Biochemist: The target is methyl-CpG-binding domain-containing protein 4 from flowering plants, possibly just one domain: MEKTKGKKRKSALVRSSIGAYAVQCEACLKWRLIDTEEEYEEIRCRFIEEPFVCSKKADVSCEDPTDIEYDATRTWAADRPNVPKTPKGFQRDLVLRKDFSKMDAYYITPTGKKVRALSEIAAYLSSNPDCKDLSPSDFNFTVPKIMADTIPAHIERKVSTSGSNKKRKKSGKGDE

The starting minibinder is: SSEEEILEYIRRVMERRGFTITIHRDDDGRLVIEIVIPPDSEFTEEDIERYVRRMVERYLYLDARIIVRRQ

The two are predicted to dock like this:
């Protein structure tokens, strides 16, 4: 089986392109995997004020080997510090574009509505009294940066070729 | 500004470790980050340069000159 790992994938709940969450220890600079998006967001939302150290993970110390290395064996998307936690009842999804050029962010509301901008958040909050304790400032559409040195070479080659074709895209861009 | 916030975060991290950090722009306007680490630091100059370069690359969308030396 083990279905244990499989159960955390995108099979039923996750609409996000993110395969794993990692944080760097301020003390030893090792990367630690964080088991859930919720735990990761808890660390991220106060990252500047409360930096991550290995001992914040149960049974882990700076003497333990690193969980992963930063390299091109996977694509890294660097998040901003202090992006807010996703409010309870909402889902924040990050979707990687097929050409790896950037990610797009959106929220799924408790009623299942997909929203892509703070104006839509504001409208939703105004229409839903159960959200009276929330404000647009509890939401953030800033996406992680795709680290160019971690984009697979075959994708980078295709993007370069598409970029050449995109010089001709002026017609396609103008048509849209 | 986002740039100012990230640079202040980098400064705070370095100073918490007892490192000296100076951030300025050279004559060409390029960001220069100078770090002095204590002689007994467990980190190499290369470790610190790589860490800082990655933070700059991740957050600031610019290239910086990063100089790390041991006291």

Where do they meet?

Structural biologist: The binder's first helix meets target Glu26, Phe47 and Ile48. Its second helix runs past target Leu29, Trp31, Ala78, Pro81 and Met147. Every structure and outcome here is computed, not measured.

Biochemist: What is the expected affinity change for Ile48Arg with Tyr51Ile, both in the second helix?

Structural biologist: A decrease from the start. Originally, binder Ile48 grazes target Leu29, while Tyr51 rests on target Gln24 and Leu29. The mutant has no reliable pose, so neither swap can be singled out.

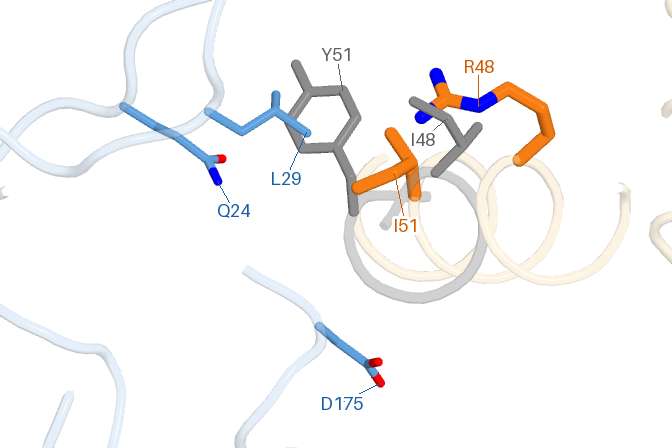
Tyr51Ile and Ile48Arg near target Gln24 and Leu29, with old side chains gray, new ones orange and target residues blue. Dashes in these pictures mark polar contacts in a single prediction; the text follows the consensus of the predictions, so the two can differ.

Biochemist: Does Arg17Gln with Tyr51Arg loosen the hold?

Structural biologist: Yes, the predicted hold weakens. Arg17, in the first helix, normally hydrogen-bonds to target Glu26's backbone. The mutant's placement is uncertain, but losing Tyr51's ring beside greasy target Leu29 may again be costly.

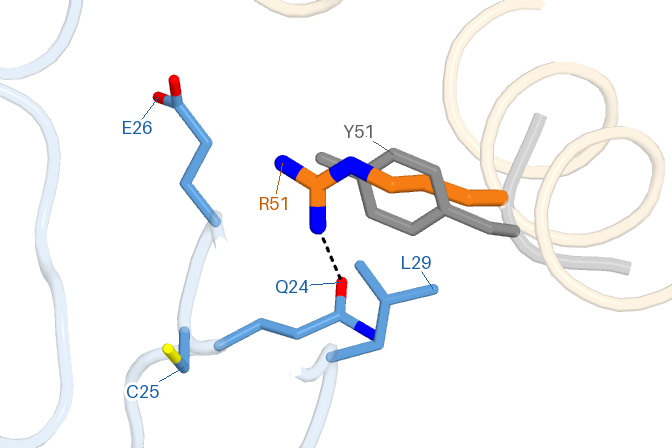
Tyr51Arg near target Gln24 and Leu29.

Biochemist: Do Phe43Trp and Tyr59Ser make a better binder?

Structural biologist: No, a worse one, as modelled. Loop residue Phe43 covers target Cys28 and Leu29, and second-helix Tyr59 lies against target Arg80 and Pro81. Tryptophan might crowd one patch and serine leave the other bare, but no dependable pose emerges.

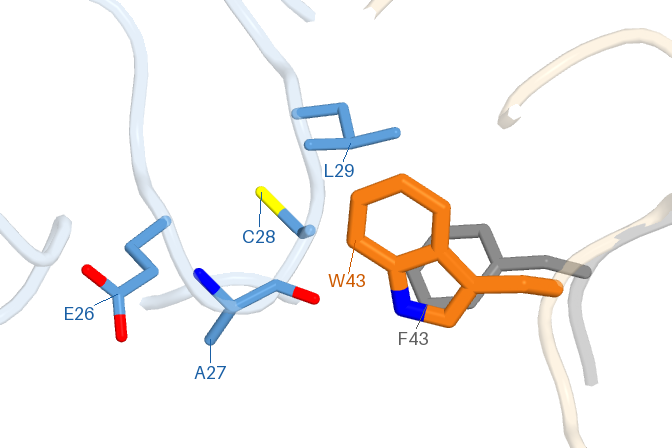
Phe43Trp, laid onto the earlier pose, near target Cys28 and Leu29.

Biochemist: Would Arg16Leu with Arg54Tyr hurt the grip?

Structural biologist: Yes, binding is expected to weaken. First-helix Arg16 forms a salt bridge with target Glu26, and second-helix Arg54 with target Asp149. Neutral replacements cannot pair those charges, and the mutant cannot be placed confidently.

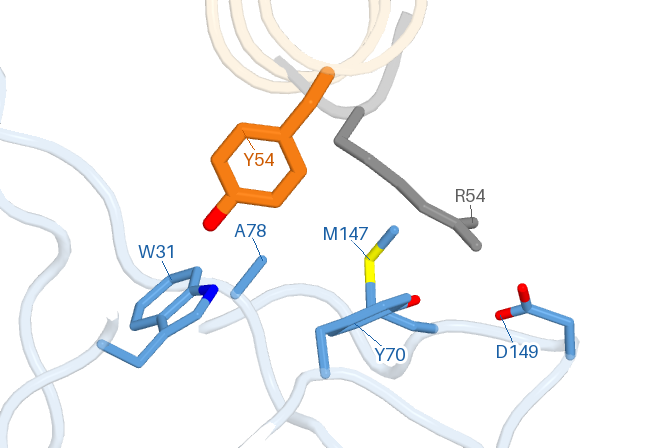
Arg54Tyr near target Tyr70 and Asp149.

Biochemist: How should affinity change with Tyr9Ala and Tyr59Gln?

Structural biologist: It is predicted to fall. First-helix Tyr9 leans on target Phe47 and Ile48, and Tyr59 on target Arg80 and Pro81. Removing both rings plausibly costs nonpolar packing, though the new pose is unresolved.

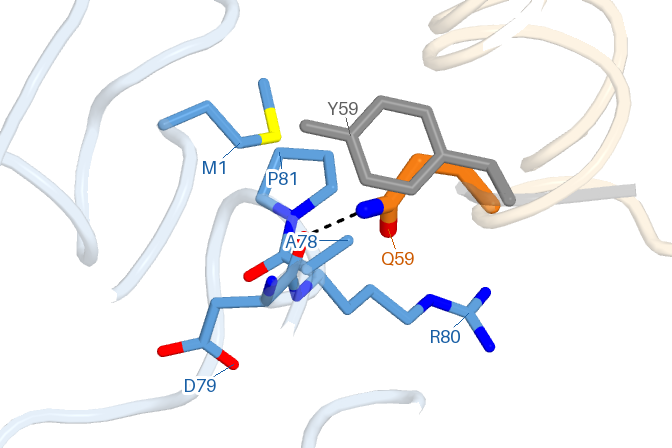
Tyr59Gln near target Arg80 and Pro81.

Biochemist: Does Arg17Lys with Arg58Tyr reduce the hold?

Structural biologist: No, the modelled hold becomes far firmer, making this the running best. Lys17 hydrogen-bonds to the backbone of target Ala27 as well as Glu26. In the second helix, Arg58 touches target Trp31, Ala78 and Met147, whereas Tyr58 meets target Ala78 and Lys145. An uncharged ring may suit that neighborhood better. The pose also shifts, breaking Arg54's salt bridge to target Asp149, so credit is hard to assign.

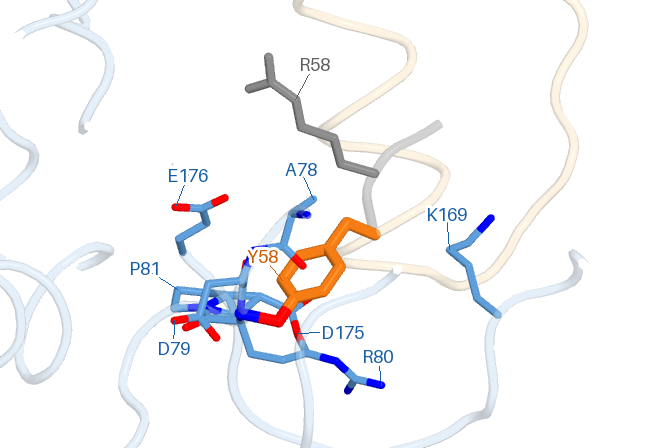
Arg58Tyr near target Ala78 and Arg80.

Biochemist: Do Arg16Lys and Tyr58Phe improve on that?

Structural biologist: No, the prediction is about the same, so neither stays. Lys16 preserves the salt bridge to target Glu26. In a shifted pose, Phe58 keeps target Ala78 and trades Lys145 for Glu2 and Met147, suggesting that the hydroxyl is dispensable here.

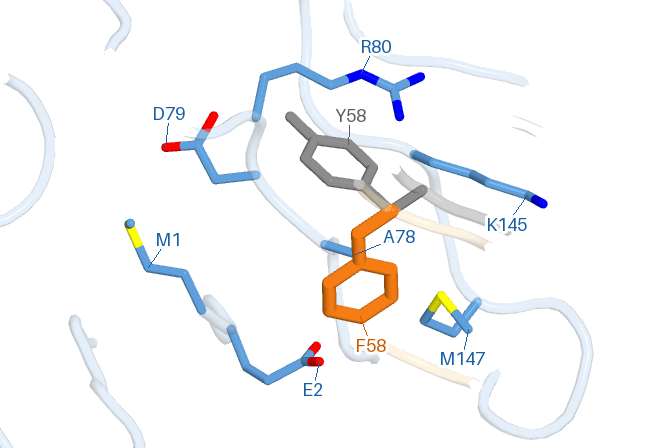
Tyr58Phe near target Ala78, Lys145 and Met147.

Biochemist: Would Phe43Trp with Tyr61His weaken the grip?

Structural biologist: Yes, sharply, by prediction. In the running best, Phe43 covers target Cys28 and Leu29, and loop residue Tyr61 packs against and hydrogen-bonds to target Arg80. Shorter histidine might not reach, but there is no trustworthy pose to check.

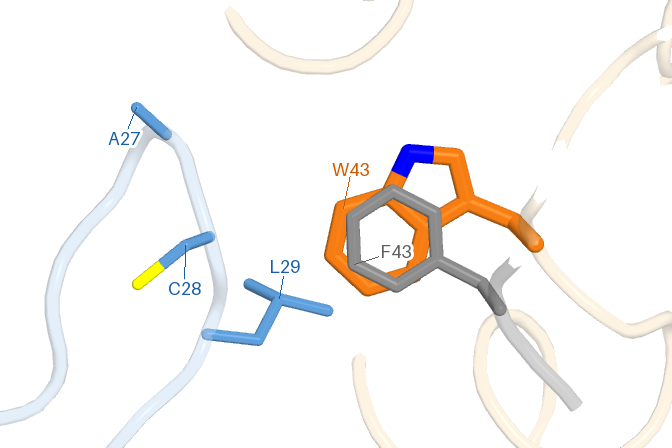
Phe43Trp near target Cys28 and Leu29.

Biochemist: What affinity change is expected from Lys17Ala with Asp63Glu?

Structural biologist: A large decrease, with no convincing pose. Alanine cannot reproduce Lys17's hydrogen bonds to the target backbone at Glu26 and Ala27. Loop residue Asp63 has no persistent target contact, so losing the lysine is the likelier cause.

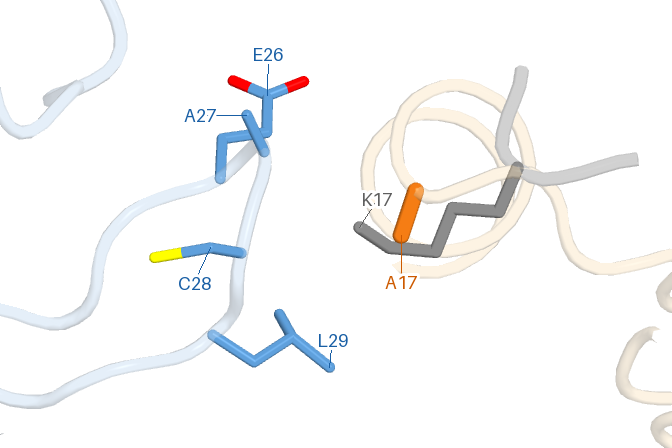
Lys17Ala near target Glu26 and Ala27.

Biochemist: Do Ser2Leu and Tyr9Lys, in the first helix, lessen the hold?

Structural biologist: No, the computed hold is much firmer, and both enter the running best. Ser2 has no lasting contact, while Leu2 reaches target Asn82. Tyr9 at this point hydrogen-bonds to target Glu26 and touches target Ile48 and Pro51. Lys9 instead forms a salt bridge with that glutamate, lies along target Phe47 and hydrogen-bonds to its backbone. A charged tip on a greasy stem seems well matched here. Binder Met55 and Tyr59 also gain contact with that phenylalanine.

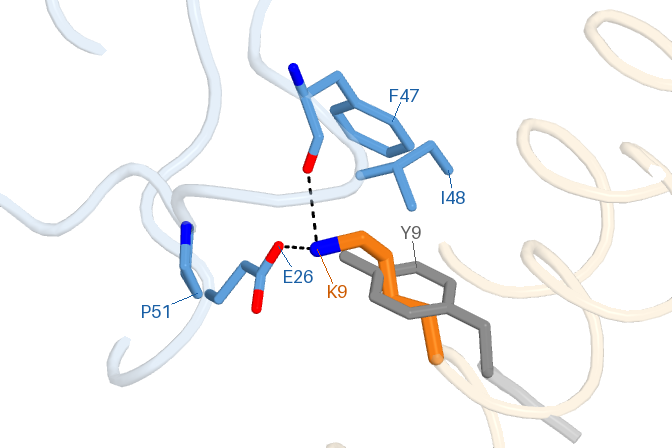
Tyr9Lys near target Glu26 and Phe47.

Biochemist: Is the binder better with Ile48Trp and Tyr59Asn?

Structural biologist: No, it is predicted to be far worse. Binder Ile48 only brushes target Leu29, but Tyr59 now lies against target Phe47, Ala78 and Pro81. Small, polar asparagine probably suits that patch poorly, and tryptophan may add crowding. The pose is too uncertain to tell.

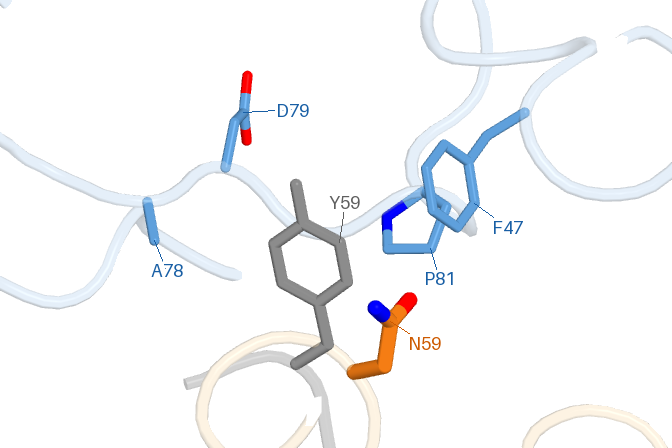
Tyr59Asn, laid onto the earlier pose, near target Phe47, Ala78 and Pro81.

Biochemist: Would Leu2Ile with Ile6His hurt the grip?

Structural biologist: Yes, modelled binding weakens. Ile2 scarcely reaches target Asn82, which Leu2 rests on. A turn along the helix, Ile6 covers target Phe47 and Ile48, while the more polar His6 keeps only the isoleucine. Binder Tyr61 also loses target Lys145.

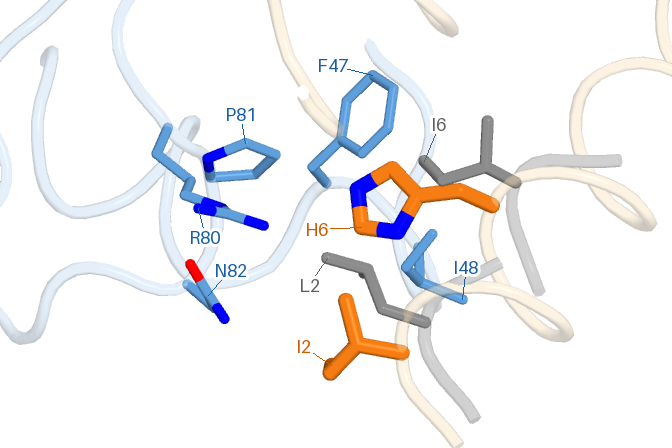
Ile6His and Leu2Ile near target Phe47, Ile48 and Asn82.

Biochemist: What should Lys17Arg with Arg54Lys do to affinity?

Structural biologist: Nothing to speak of is predicted, so the running best stands. Arg17 keeps the backbone bond to target Ala27 but loses target Glu26 and Leu29. Lys54, like Arg54 in this pose, hydrogen-bonds to target Gln24 and lies on target Trp31 and Met147. Either long, basic side chain seems to serve.

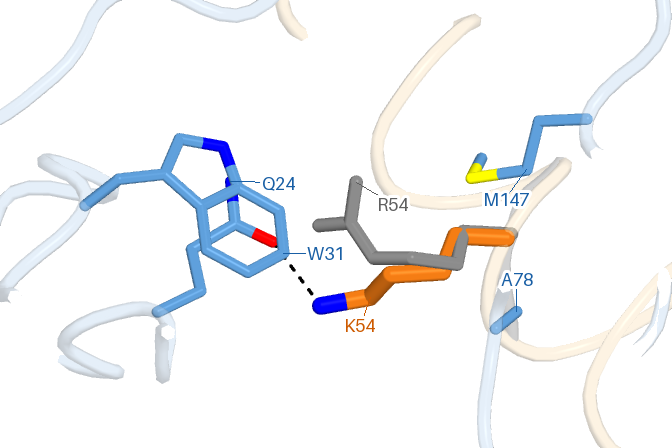
Arg54Lys near target Gln24, Trp31 and Met147.

Biochemist: Does Ile48Val with Tyr59Met reduce the hold?

Structural biologist: No, the predicted hold is firmer, and both join the running best. Val48 gives up a marginal touch on target Leu29. Met59 retains target Phe47 and Pro81, losing target Ala78 and a backbone hydrogen bond to target Arg80. Flexible methionine may fit more comfortably, but the contacts alone don't explain the gain.

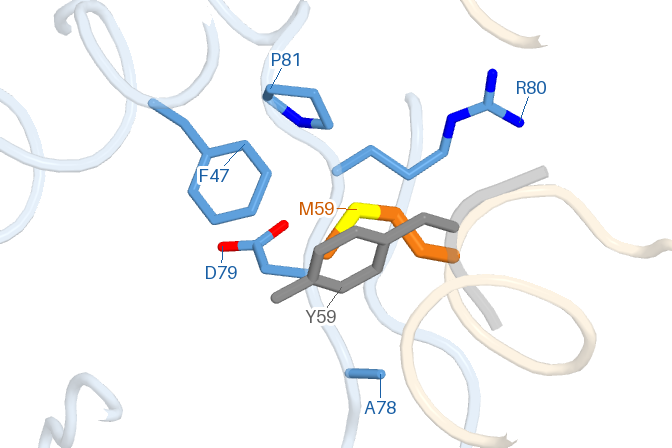
Tyr59Met near target Phe47 and Pro81.

Biochemist: Do Leu2Phe and Phe43Ala make a better binder?

Structural biologist: No, a much worse one in the model. Leu2 now sits on target Ile48 and Pro81, whereas Phe2 meets target Arg80 and Pro81. Ala43 loses target Cys28 and Leu29, and binder Lys17 loses its backbone bond to target Glu26. Uncovering that nonpolar patch probably contributes.

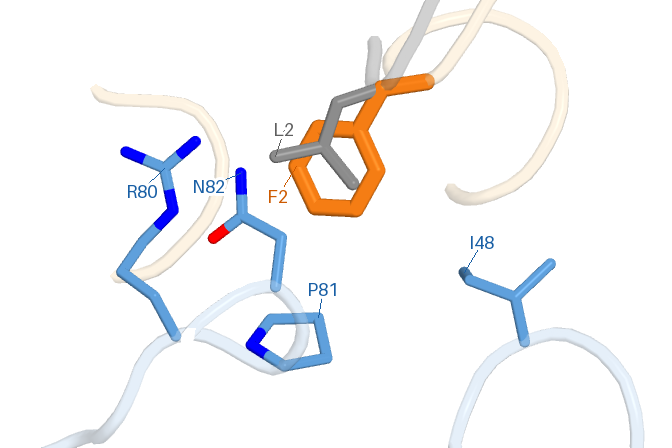
Leu2Phe near target Ile48, Arg80 and Pro81.

Biochemist: Would Val13Ile with Met59Leu impair the grip?

Structural biologist: Yes, it is expected to weaken. First-helix position 13 touches target Glu26 either way. Leu59 keeps target Phe47 and gains a backbone bond to target Arg80, but loses target Pro81. Branched leucine may span the patch less well than methionine.

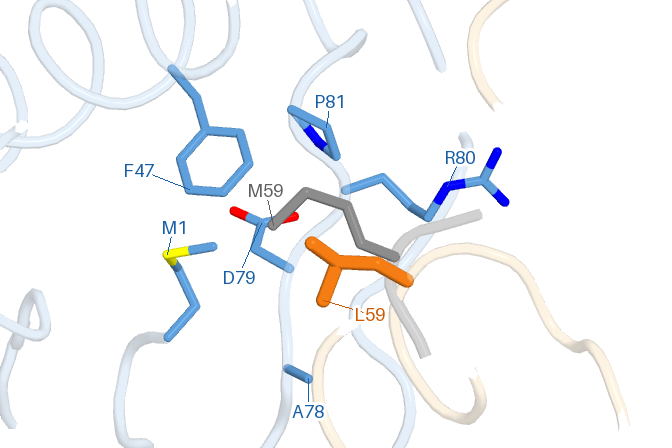
Met59Leu near target Phe47, Arg80 and Pro81.

Biochemist: What is the expected affinity change for Arg54Tyr with Met59Ala?

Structural biologist: A decrease. Tyr54 retains Arg54's packing on target Trp31, Ala78 and Met147, but not its hydrogen bond to target Gln24. Ala59 appears too short for target Phe47 and Pro81. Binder Tyr58 also loses target Ile146 and a backbone bond to target Ala148.

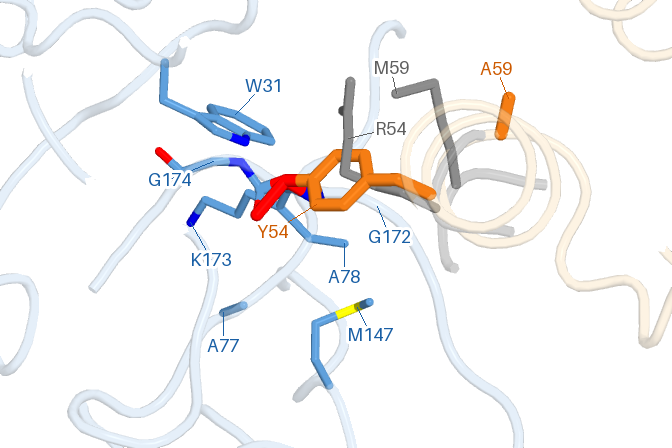
Arg54Tyr and Met59Ala near target Trp31, Ala78 and Met147.

Biochemist: Does Glu5Ser with Arg54Gln loosen the hold?

Structural biologist: No, the predicted hold is essentially unchanged, and neither is kept. First-helix position 5 touches target Ile48 either way. Gln54 loses target Ala78 and the bond to target Gln24 but stays on target Trp31 and Met147, so neither that bond nor the charge looks essential.

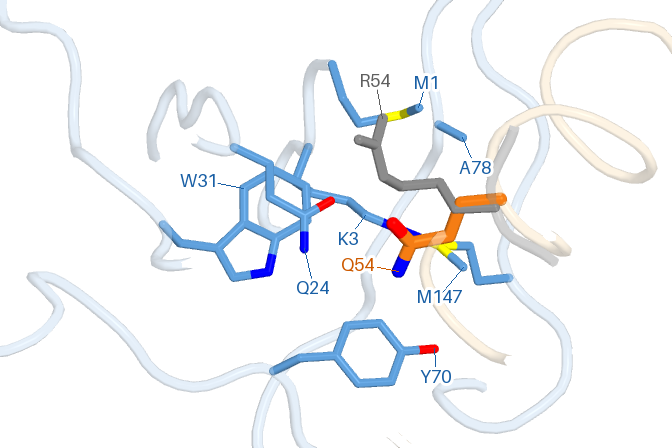
Arg54Gln near target Gln24, Trp31 and Met147.

Biochemist: Which design is best overall?

Structural biologist: The one carrying Ser2Leu, Tyr9Lys, Arg17Lys, Ile48Val, Arg58Tyr and Tyr59Met, predicted to bind far better than the start, with a confidently modelled interface: SLEEEILEKIRRVMERKGFTITIHRDDDGRLVIEIVIPPDSEFTEEDVERYVRRMVEYMLYLDARIIVRRQ

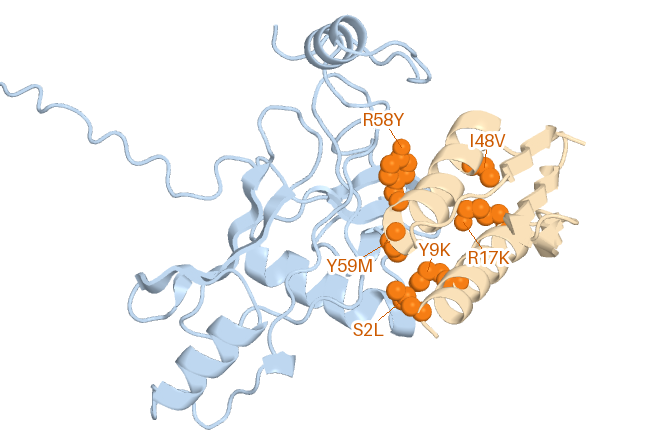
The final complex, with the target pale blue, the binder pale orange and side chains that differ from the start as orange spheres.

Biochemist: So what does this target want?

Structural biologist: The swaps come in pairs, so individual preferences are inferences. Around target Glu26 and Ala27, the predictions favor lysine at binder position 9 and lysine or arginine at 17. Over target Phe47, Ile48 and Pro81, they favor nonpolar Leu2, Ile6, Met55 and Met59. Binder Phe43 and Tyr51 cover target Leu29. Position 58 suits an aromatic ring near target Met147, Tyr61 meets target Arg80 and Lys145, and position 54 accepts arginine, lysine or glutamine against target Trp31.

The predictions argue against alanine at 17, shrinking or enlarging Phe43, replacing Tyr51 or Tyr61, histidine at 6, tyrosine at 54, and small, polar or branched replacements at 59.